A tryptophan near the C-terminus marked one edge of the binding site on this target, a helix-turn-helix domain-containing protein from an unclassified Methylobacterium. Much of the remaining site consisted of loops rich in serine, glycine and proline.

The target sequence was: MHSTPCCLIPFDRREGLSLAQAAKIAGKSVDTVRLWCLNHDIGRRVGGGSWVVSRVALTMFLDDDRHALNAYLSGSRSEQDVAPYFHRLGLDSLLRDWARSA

The starting design was an 85-residue helical minibinder: SLKAEIQRRLEESRAQLREYHRLAEAGRLSQRLHEDIEGLQRAAHRFAGYVARPGVDLANAHPVFLGIEHDMAELRKAVERELAQ

Predicted starting complex, target first:
Amino acid sequence: MHSTPCCLIPFDRREGLSLAQAAKIAGKSVDTVRLWCLNHDIGRRVGGGSWVVSRVALTMFLDDDRHALNAYLSGSRSEQDVAPYFHRLGLDSLLRDWARSA
Amino acid sequence: SLKAEIQRRLEESRAQLREYHRLAEAGRLSQRLHEDIEGLQRAAHRFAGYVARPGVDLANAHPVFLGIEHDMAELRKAVERELAQ
Repeated sequence: MHSTPCCLIPFDRREGLSLAQAAKIAGKSVDTVRLWCLNHDIGRRVGGGSWVVSRVALTMFLDDDRHALNAYLSGSRSEQDVAPYFHRLGLDSLLRDWARSA
Repeated sequence: SLKAEIQRRLEESRAQLREYHRLAEAGRLSQRLHEDIEGLQRAAHRFAGYVARPGVDLANAHPVFLGIEHDMAELRKAVERELAQ
């Protein structure tokens, strides 16, 4: 399945990791994380360039929280199933910035 | 209503994406741009389903909608650039 649902939409570099950074966090190879982006949508190519992994989606994936990941990929940011992940990762400023732009 | 406006504009973007996809399938666009078009089609499709849910939090939905529209604008520029060659 080749899918890039709402991962890193809106894009913000504070949420982003390189493949190498994500691999280090997960304790896996870069190739493994690249396959996760392809198969589980935890990252996407940005501007036709390098892969960027979402810190939020990666954490949901590593927690095996399929419900939260599915909600995030559908477009949820501030709802109860998703917002706690932003909080855990110190990304509350993104939620505030997005609420302000609404 | 705000929901109806989001849905209307999202459907306009989805229609434009279908046209770009036809160009890509016809070999008129690079493979990279073809992949970008398909990715945004899937994001817009998935987001359309989310927005359609009864009780959707529109304050939460609006920033993601703006992100999709931004990505659509960047894609349009890339498509126009490739077609100009």

The binder's second helix lay against the target's N-terminal segment and its residues around Ser74. The third helix met the target loop from Gly75 to Glu79 and reached the tryptophan, Trp98. All structures here were predicted by computer, and the outcomes were calculated from their interfaces, not measured.

The first variant combined R46F and F47L in the second helix, and predicted affinity fell sharply. The binder's Arg46 had rested against target Pro5, Leu73 and Ser74, hydrogen bonding to the serine, while its neighbour Phe47 touched target Cys6. The variant could not be placed reliably on the target. Phenylalanine cannot supply that hydrogen bond and leucine offers less surface than a ring, so either replacement could have been responsible.

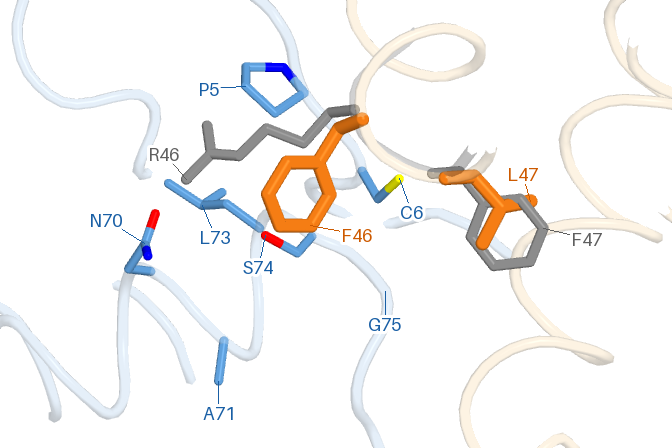
R46F and F47L are overlaid on the earlier pose, with old side chains gray, new ones orange, and target residues including Pro5, Cys6 and Ser74 blue. Dashes in these pictures mark polar contacts in a single prediction; the text counts only contacts that most of the models share.

Y50N with G67Q gave a large predicted loss against the starting design. Tyr50, on the binder's second helix, had covered target Ser74, Gly75 and Ser76 and hydrogen bonded to Glu79. Gly67, on the third, only grazed target Ile9 and Pro10. No dependable complex emerged, perhaps because asparagine was too short to do the tyrosine's job, or because glutamine needed more room than glycine had left.

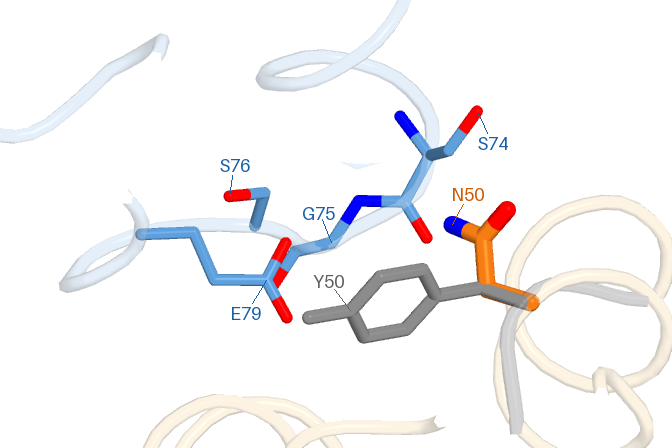
Y50N is overlaid on the earlier pose beside target Ser74, Gly75, Ser76 and Glu79.

R32K left computed binding about the same. In the binder's second helix, lysine leaned on target Gly48 just as arginine had, although binder Arg42 lost its packing against target His2. Either long, positive side chain apparently served here, and the replacement was not kept.

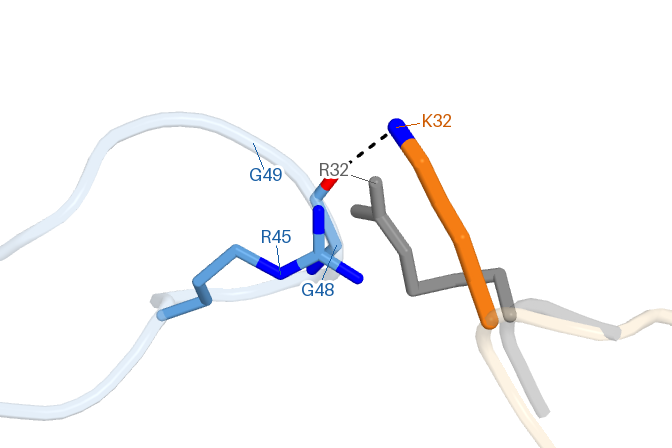
R32K is shown with target Arg45, Gly48 and Gly49.

With D57N and N60H, computed binding went far down. Asp57, in a binder loop, had only brushed target Glu79. Asn60, in the third helix, had fitted against target Ser76, Arg77 and Ser78, hydrogen bonding to the backbone of the latter two. Backbone bonds demand close geometry, which makes the histidine the likelier cause, but the variant had no trustworthy placement and the two effects could not be separated.

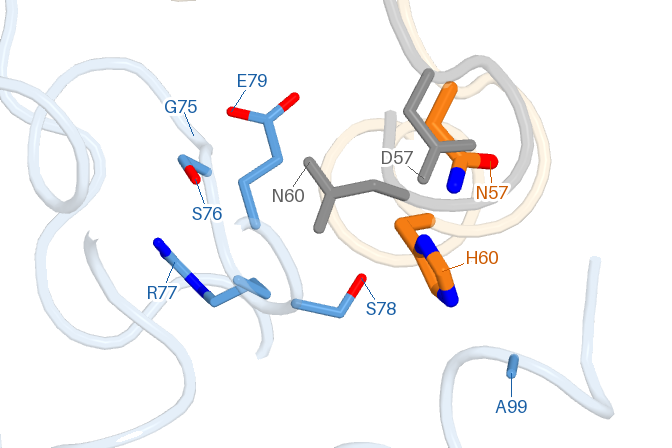
N60H and D57N appear beside the target loop from Gly75 to Glu79.

P63M and G67F, both in the third helix, brought a steep fall in predicted affinity. The binder's Pro63 had sat against target Trp98 and Ala102, and a proline ring is a good partner for an aromatic face. Methionine there and phenylalanine near target Ile9 and Pro10 added considerable bulk. That may have held the helix away, though the modelled complex was too uncertain to tell.

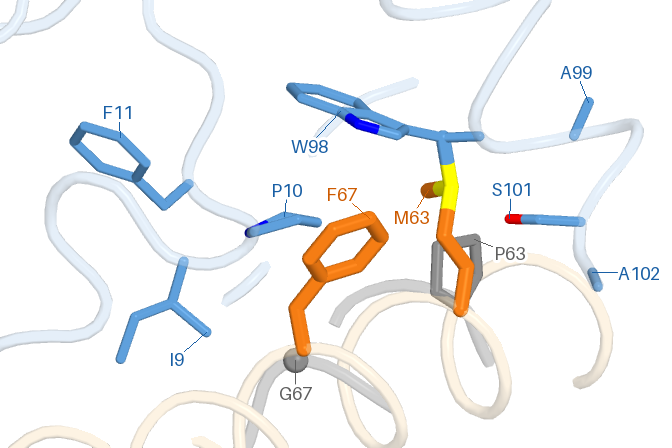
P63M and G67F are shown with target Ile9, Pro10, Trp98 and Ala102.

The next variant carried L40N and Y50L in the second helix, and the predicted loss was large. Binder Leu40 had made no lasting target contact, but asparagine there could have weakened the helix itself. Leucine at position 50 lacked both the flat ring that lay over target Gly75 and the hydroxyl that reached Glu79. The binder found no convincing position.

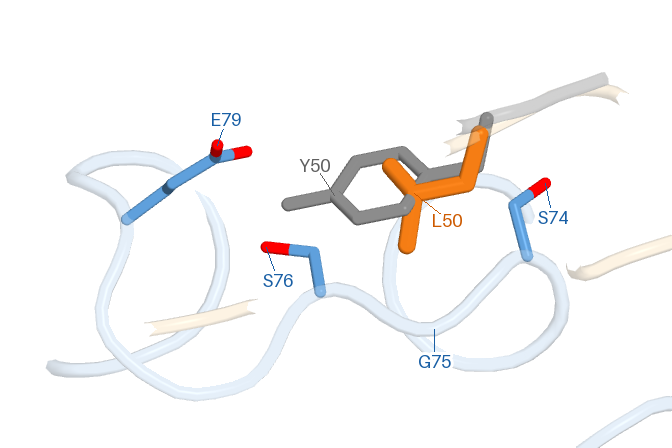
Y50L is superimposed on the earlier pose near target Ser74, Gly75, Ser76 and Glu79.

Predicted affinity also dropped far with A43M and N60E. Ala43, on the binder's second helix, had nestled against target Pro5, where methionine may not have fitted. Glutamate at position 60 removed a hydrogen bond donor from beside the target backbone and brought negative charge near target Glu79. Either could explain why the complex became poorly defined.

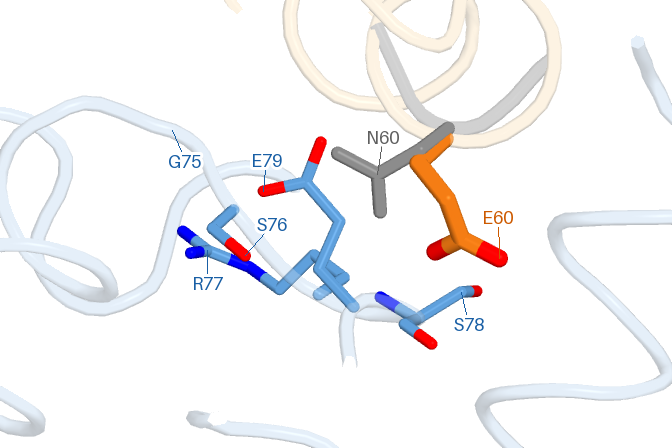
N60E is laid onto the earlier pose alongside target Ser76, Arg77, Ser78 and Glu79.

R32E together with V64N sent computed binding sharply down. Val64, on the binder's third helix, had been tucked among target Cys6, Gly75 and Arg77, and a polar amide would probably be costly to bury there. The charge reversal at binder position 32, beside target Gly48, may also have contributed. No reliable arrangement was predicted, and the starting sequence remained the best design so far.

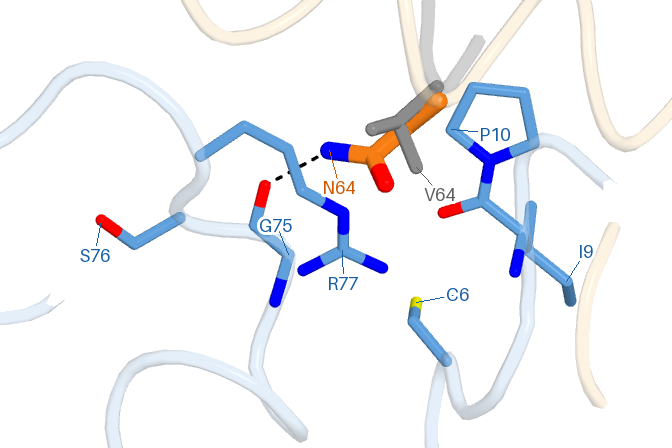
V64N is shown among target Cys6, Ile9, Gly75 and Arg77.

G39N and R42E, both in the second helix, produced a predicted gain. Binder Gly39 had just skimmed target Thr4, and asparagine extended that light touch to His2 and Ser3. Binder Arg42 had contacted target His2 and Ser3, with a hydrogen bond to the His2 backbone, whereas glutamate lay along Ser3, Thr4 and Pro5. Farther away, target Glu79 gained a hydrogen bond from binder Asn60 and lost its packing with binder Tyr50. The helix may have sat more comfortably along the target's N-terminal segment, but neither replacement could be credited alone. Both were carried forward.

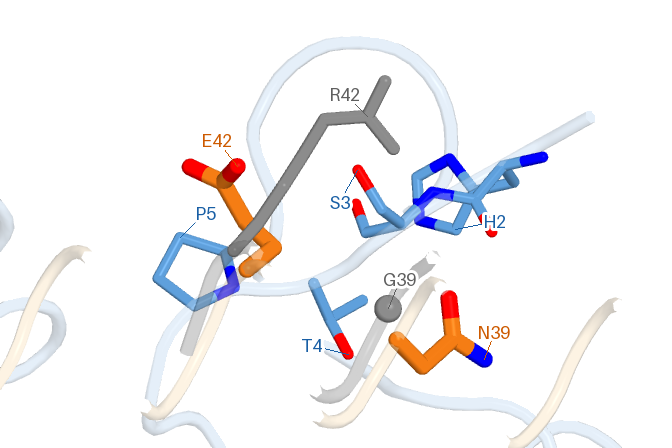
R42E and G39N appear with target His2, Ser3, Thr4 and Pro5.

On that new background, N60F made predicted affinity fall steeply. The binder's Asn60 had been hydrogen bonding to target Ser76 and Glu79 as well as to the backbone of Arg77 and Ser78. A phenyl ring can make none of those bonds, and this replacement alone left the binder without a credible placement, suggesting that the loop needed a compact polar partner.

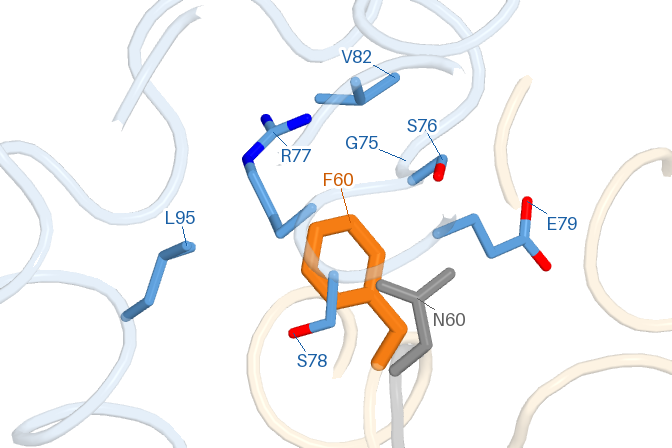
N60F is overlaid on the earlier pose with target Gly75 through Glu79, Val82 and Leu95.

E38Q, in the second helix, raised predicted affinity greatly. The binder's Glu38 had been in marginal contact with target Met1 and Ser3, and glutamine made no consistent contact at all. The new interactions appeared at binder Asp36, which settled against target Val46 and hydrogen bonded to the backbone of Gly47. Removing a charge from a binder stretch that also held Glu35, Asp36 and Glu42 might have eased repulsion, but the glutamine's own contacts did not explain the gain. With G39N and R42E retained, this became the best design so far.

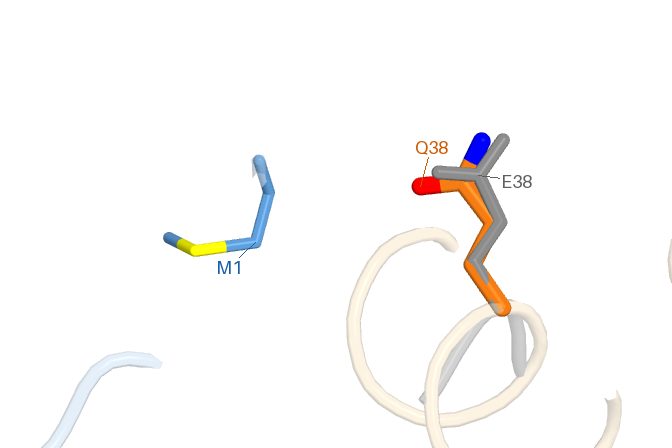
E38Q is shown with target Met1.

Adding N60Q and P63M caused a large predicted loss. Glutamine kept the amide of binder Asn60 but carried it one carbon farther out, possibly overshooting the target backbone at Arg77 and Ser78. Methionine removed the proline ring from target Trp98 at the same time, and the ill-defined complex gave no way to divide the blame.

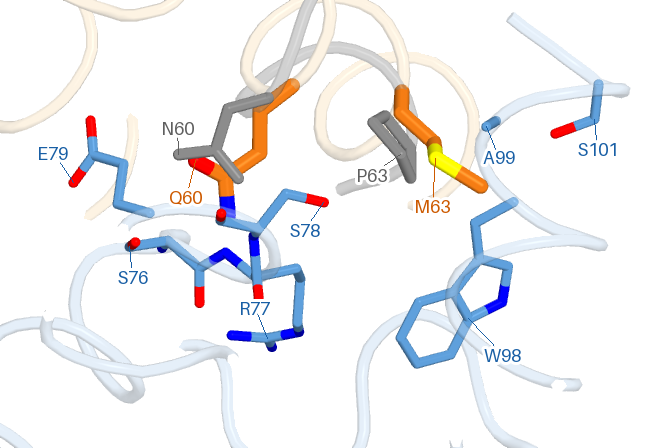
N60Q and P63M are superimposed on the earlier pose near target Arg77, Ser78, Glu79 and Trp98.

Computed binding went far down with R46F and N60R. By then, binder Arg46 was hydrogen bonding to the backbone of target Asn70 as well as to Ser74, and phenylalanine could do neither. Arginine at position 60 might in principle have paired with target Glu79, but was probably too long for the asparagine's niche. The prediction settled on no firm binding mode.

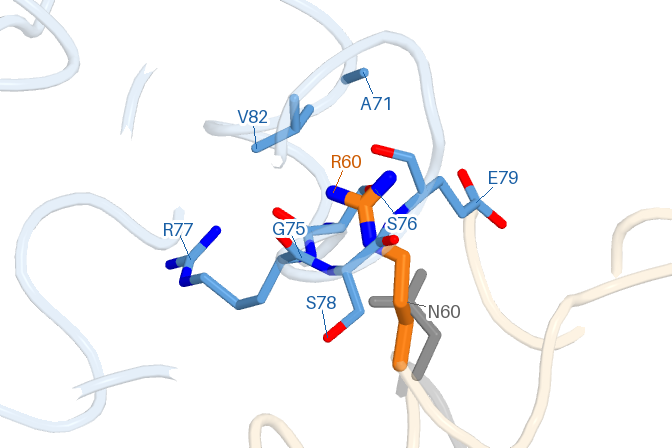
N60R is laid onto the earlier pose beside target Ser76, Arg77, Ser78 and Glu79.

The single replacement E35L lowered predicted affinity severely. Glu35, on the binder's second helix, had formed a salt bridge with target Arg45, and with leucine the binder's position became uncertain. Since leucine is generally comfortable in a helix, loss of the charge pair was the simplest explanation.

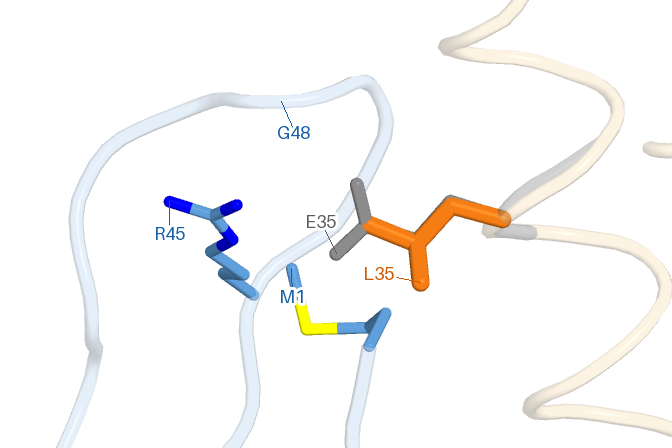
E35L is overlaid on the earlier pose with target Met1, Arg45 and Gly48.

For D36K with P63K, the result was a heavy predicted loss. Binder Asp36 had held target Val46 and the Gly47 backbone, while Pro63 rested on target Trp98. The lysines could not be assigned dependable contacts. One may have been repelled by the target loop bearing Arg44 and Arg45, and the other put a flexible, charged chain where a rigid ring had been.

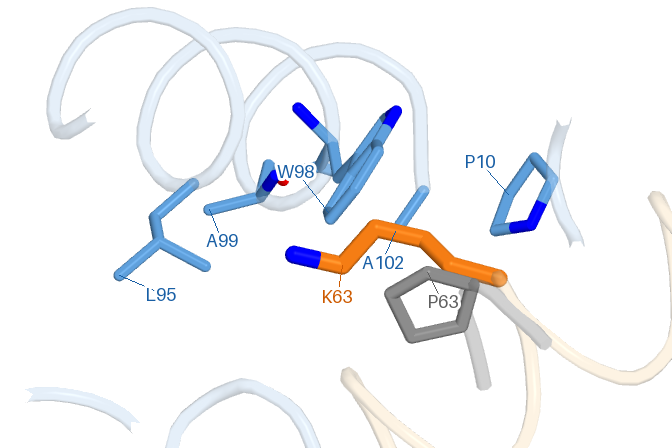
P63K appears with target Pro10, Leu95, Trp98 and Ala102.

A43G and P63A trimmed two small side chains, and computed binding went down a long way. Glycine removed the binder methyl group that had met target Pro5 and may have loosened the second helix, while alanine offered target Trp98 less surface than proline. The complex was no longer predicted with confidence, and either replacement could have accounted for that.

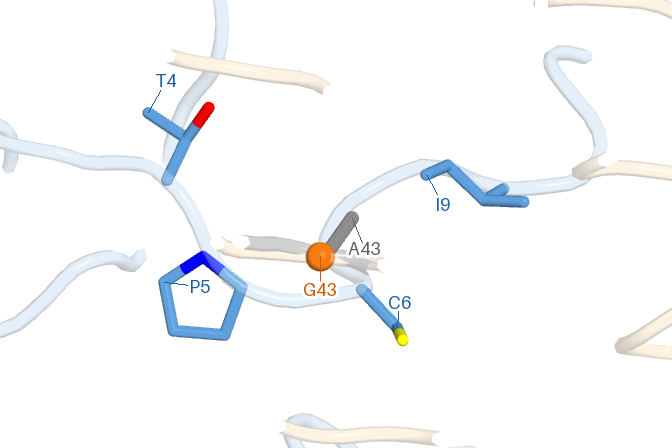
A43G is superimposed on the earlier pose near target Thr4, Pro5, Cys6 and Ile9.

The best design overall carried E38Q, G39N and R42E, a large predicted gain over the start, and its interface was modelled with confidence.

Its sequence was: SLKAEIQRRLEESRAQLREYHRLAEAGRLSQRLHEDIQNLQEAAHRFAGYVARPGVDLANAHPVFLGIEHDMAELRKAVERELAQ

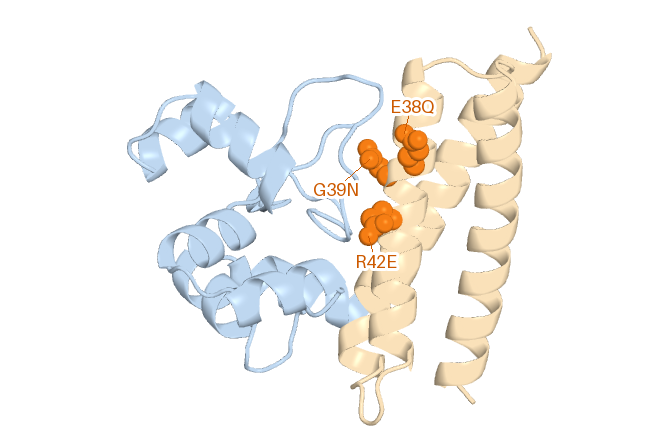
The whole final complex is shown with the target pale blue, the binder pale orange, and side chains that differ from the start as orange spheres.

The predictions favored a binder that met this target's loops with well-placed hydrogen bonds. The strongest case was asparagine at binder position 60, facing target Ser76 to Glu79. Every variant that replaced it fared far worse, although only phenylalanine was tested alone. Arginine at 46 and tyrosine at 50 combined packing with hydrogen bonding around target Ser74. Compact nonpolar residues filled the close approaches, with binder Ala43 on target Pro5, Pro63 on Trp98, and Val64 near Cys6 and Ile9. The evidence for these five positions came only from paired replacements.

Toward the target's arginine-bearing loop, the predictions favored acidic side chains: binder Glu35 for target Arg45, Asp36 for the Gly47 backbone, and the untested Asp71 for Arg44. Near the target's N-terminus, they preferred neutral glutamine to glutamate at binder position 38, along with the pair Asn39 and Glu42, while position 32 accepted arginine or lysine. They argued against exchanging hydrogen bonds or the Glu35 salt bridge for hydrophobic bulk and, more tentatively, against changing the size or polarity of the small residues that sat closest to the target.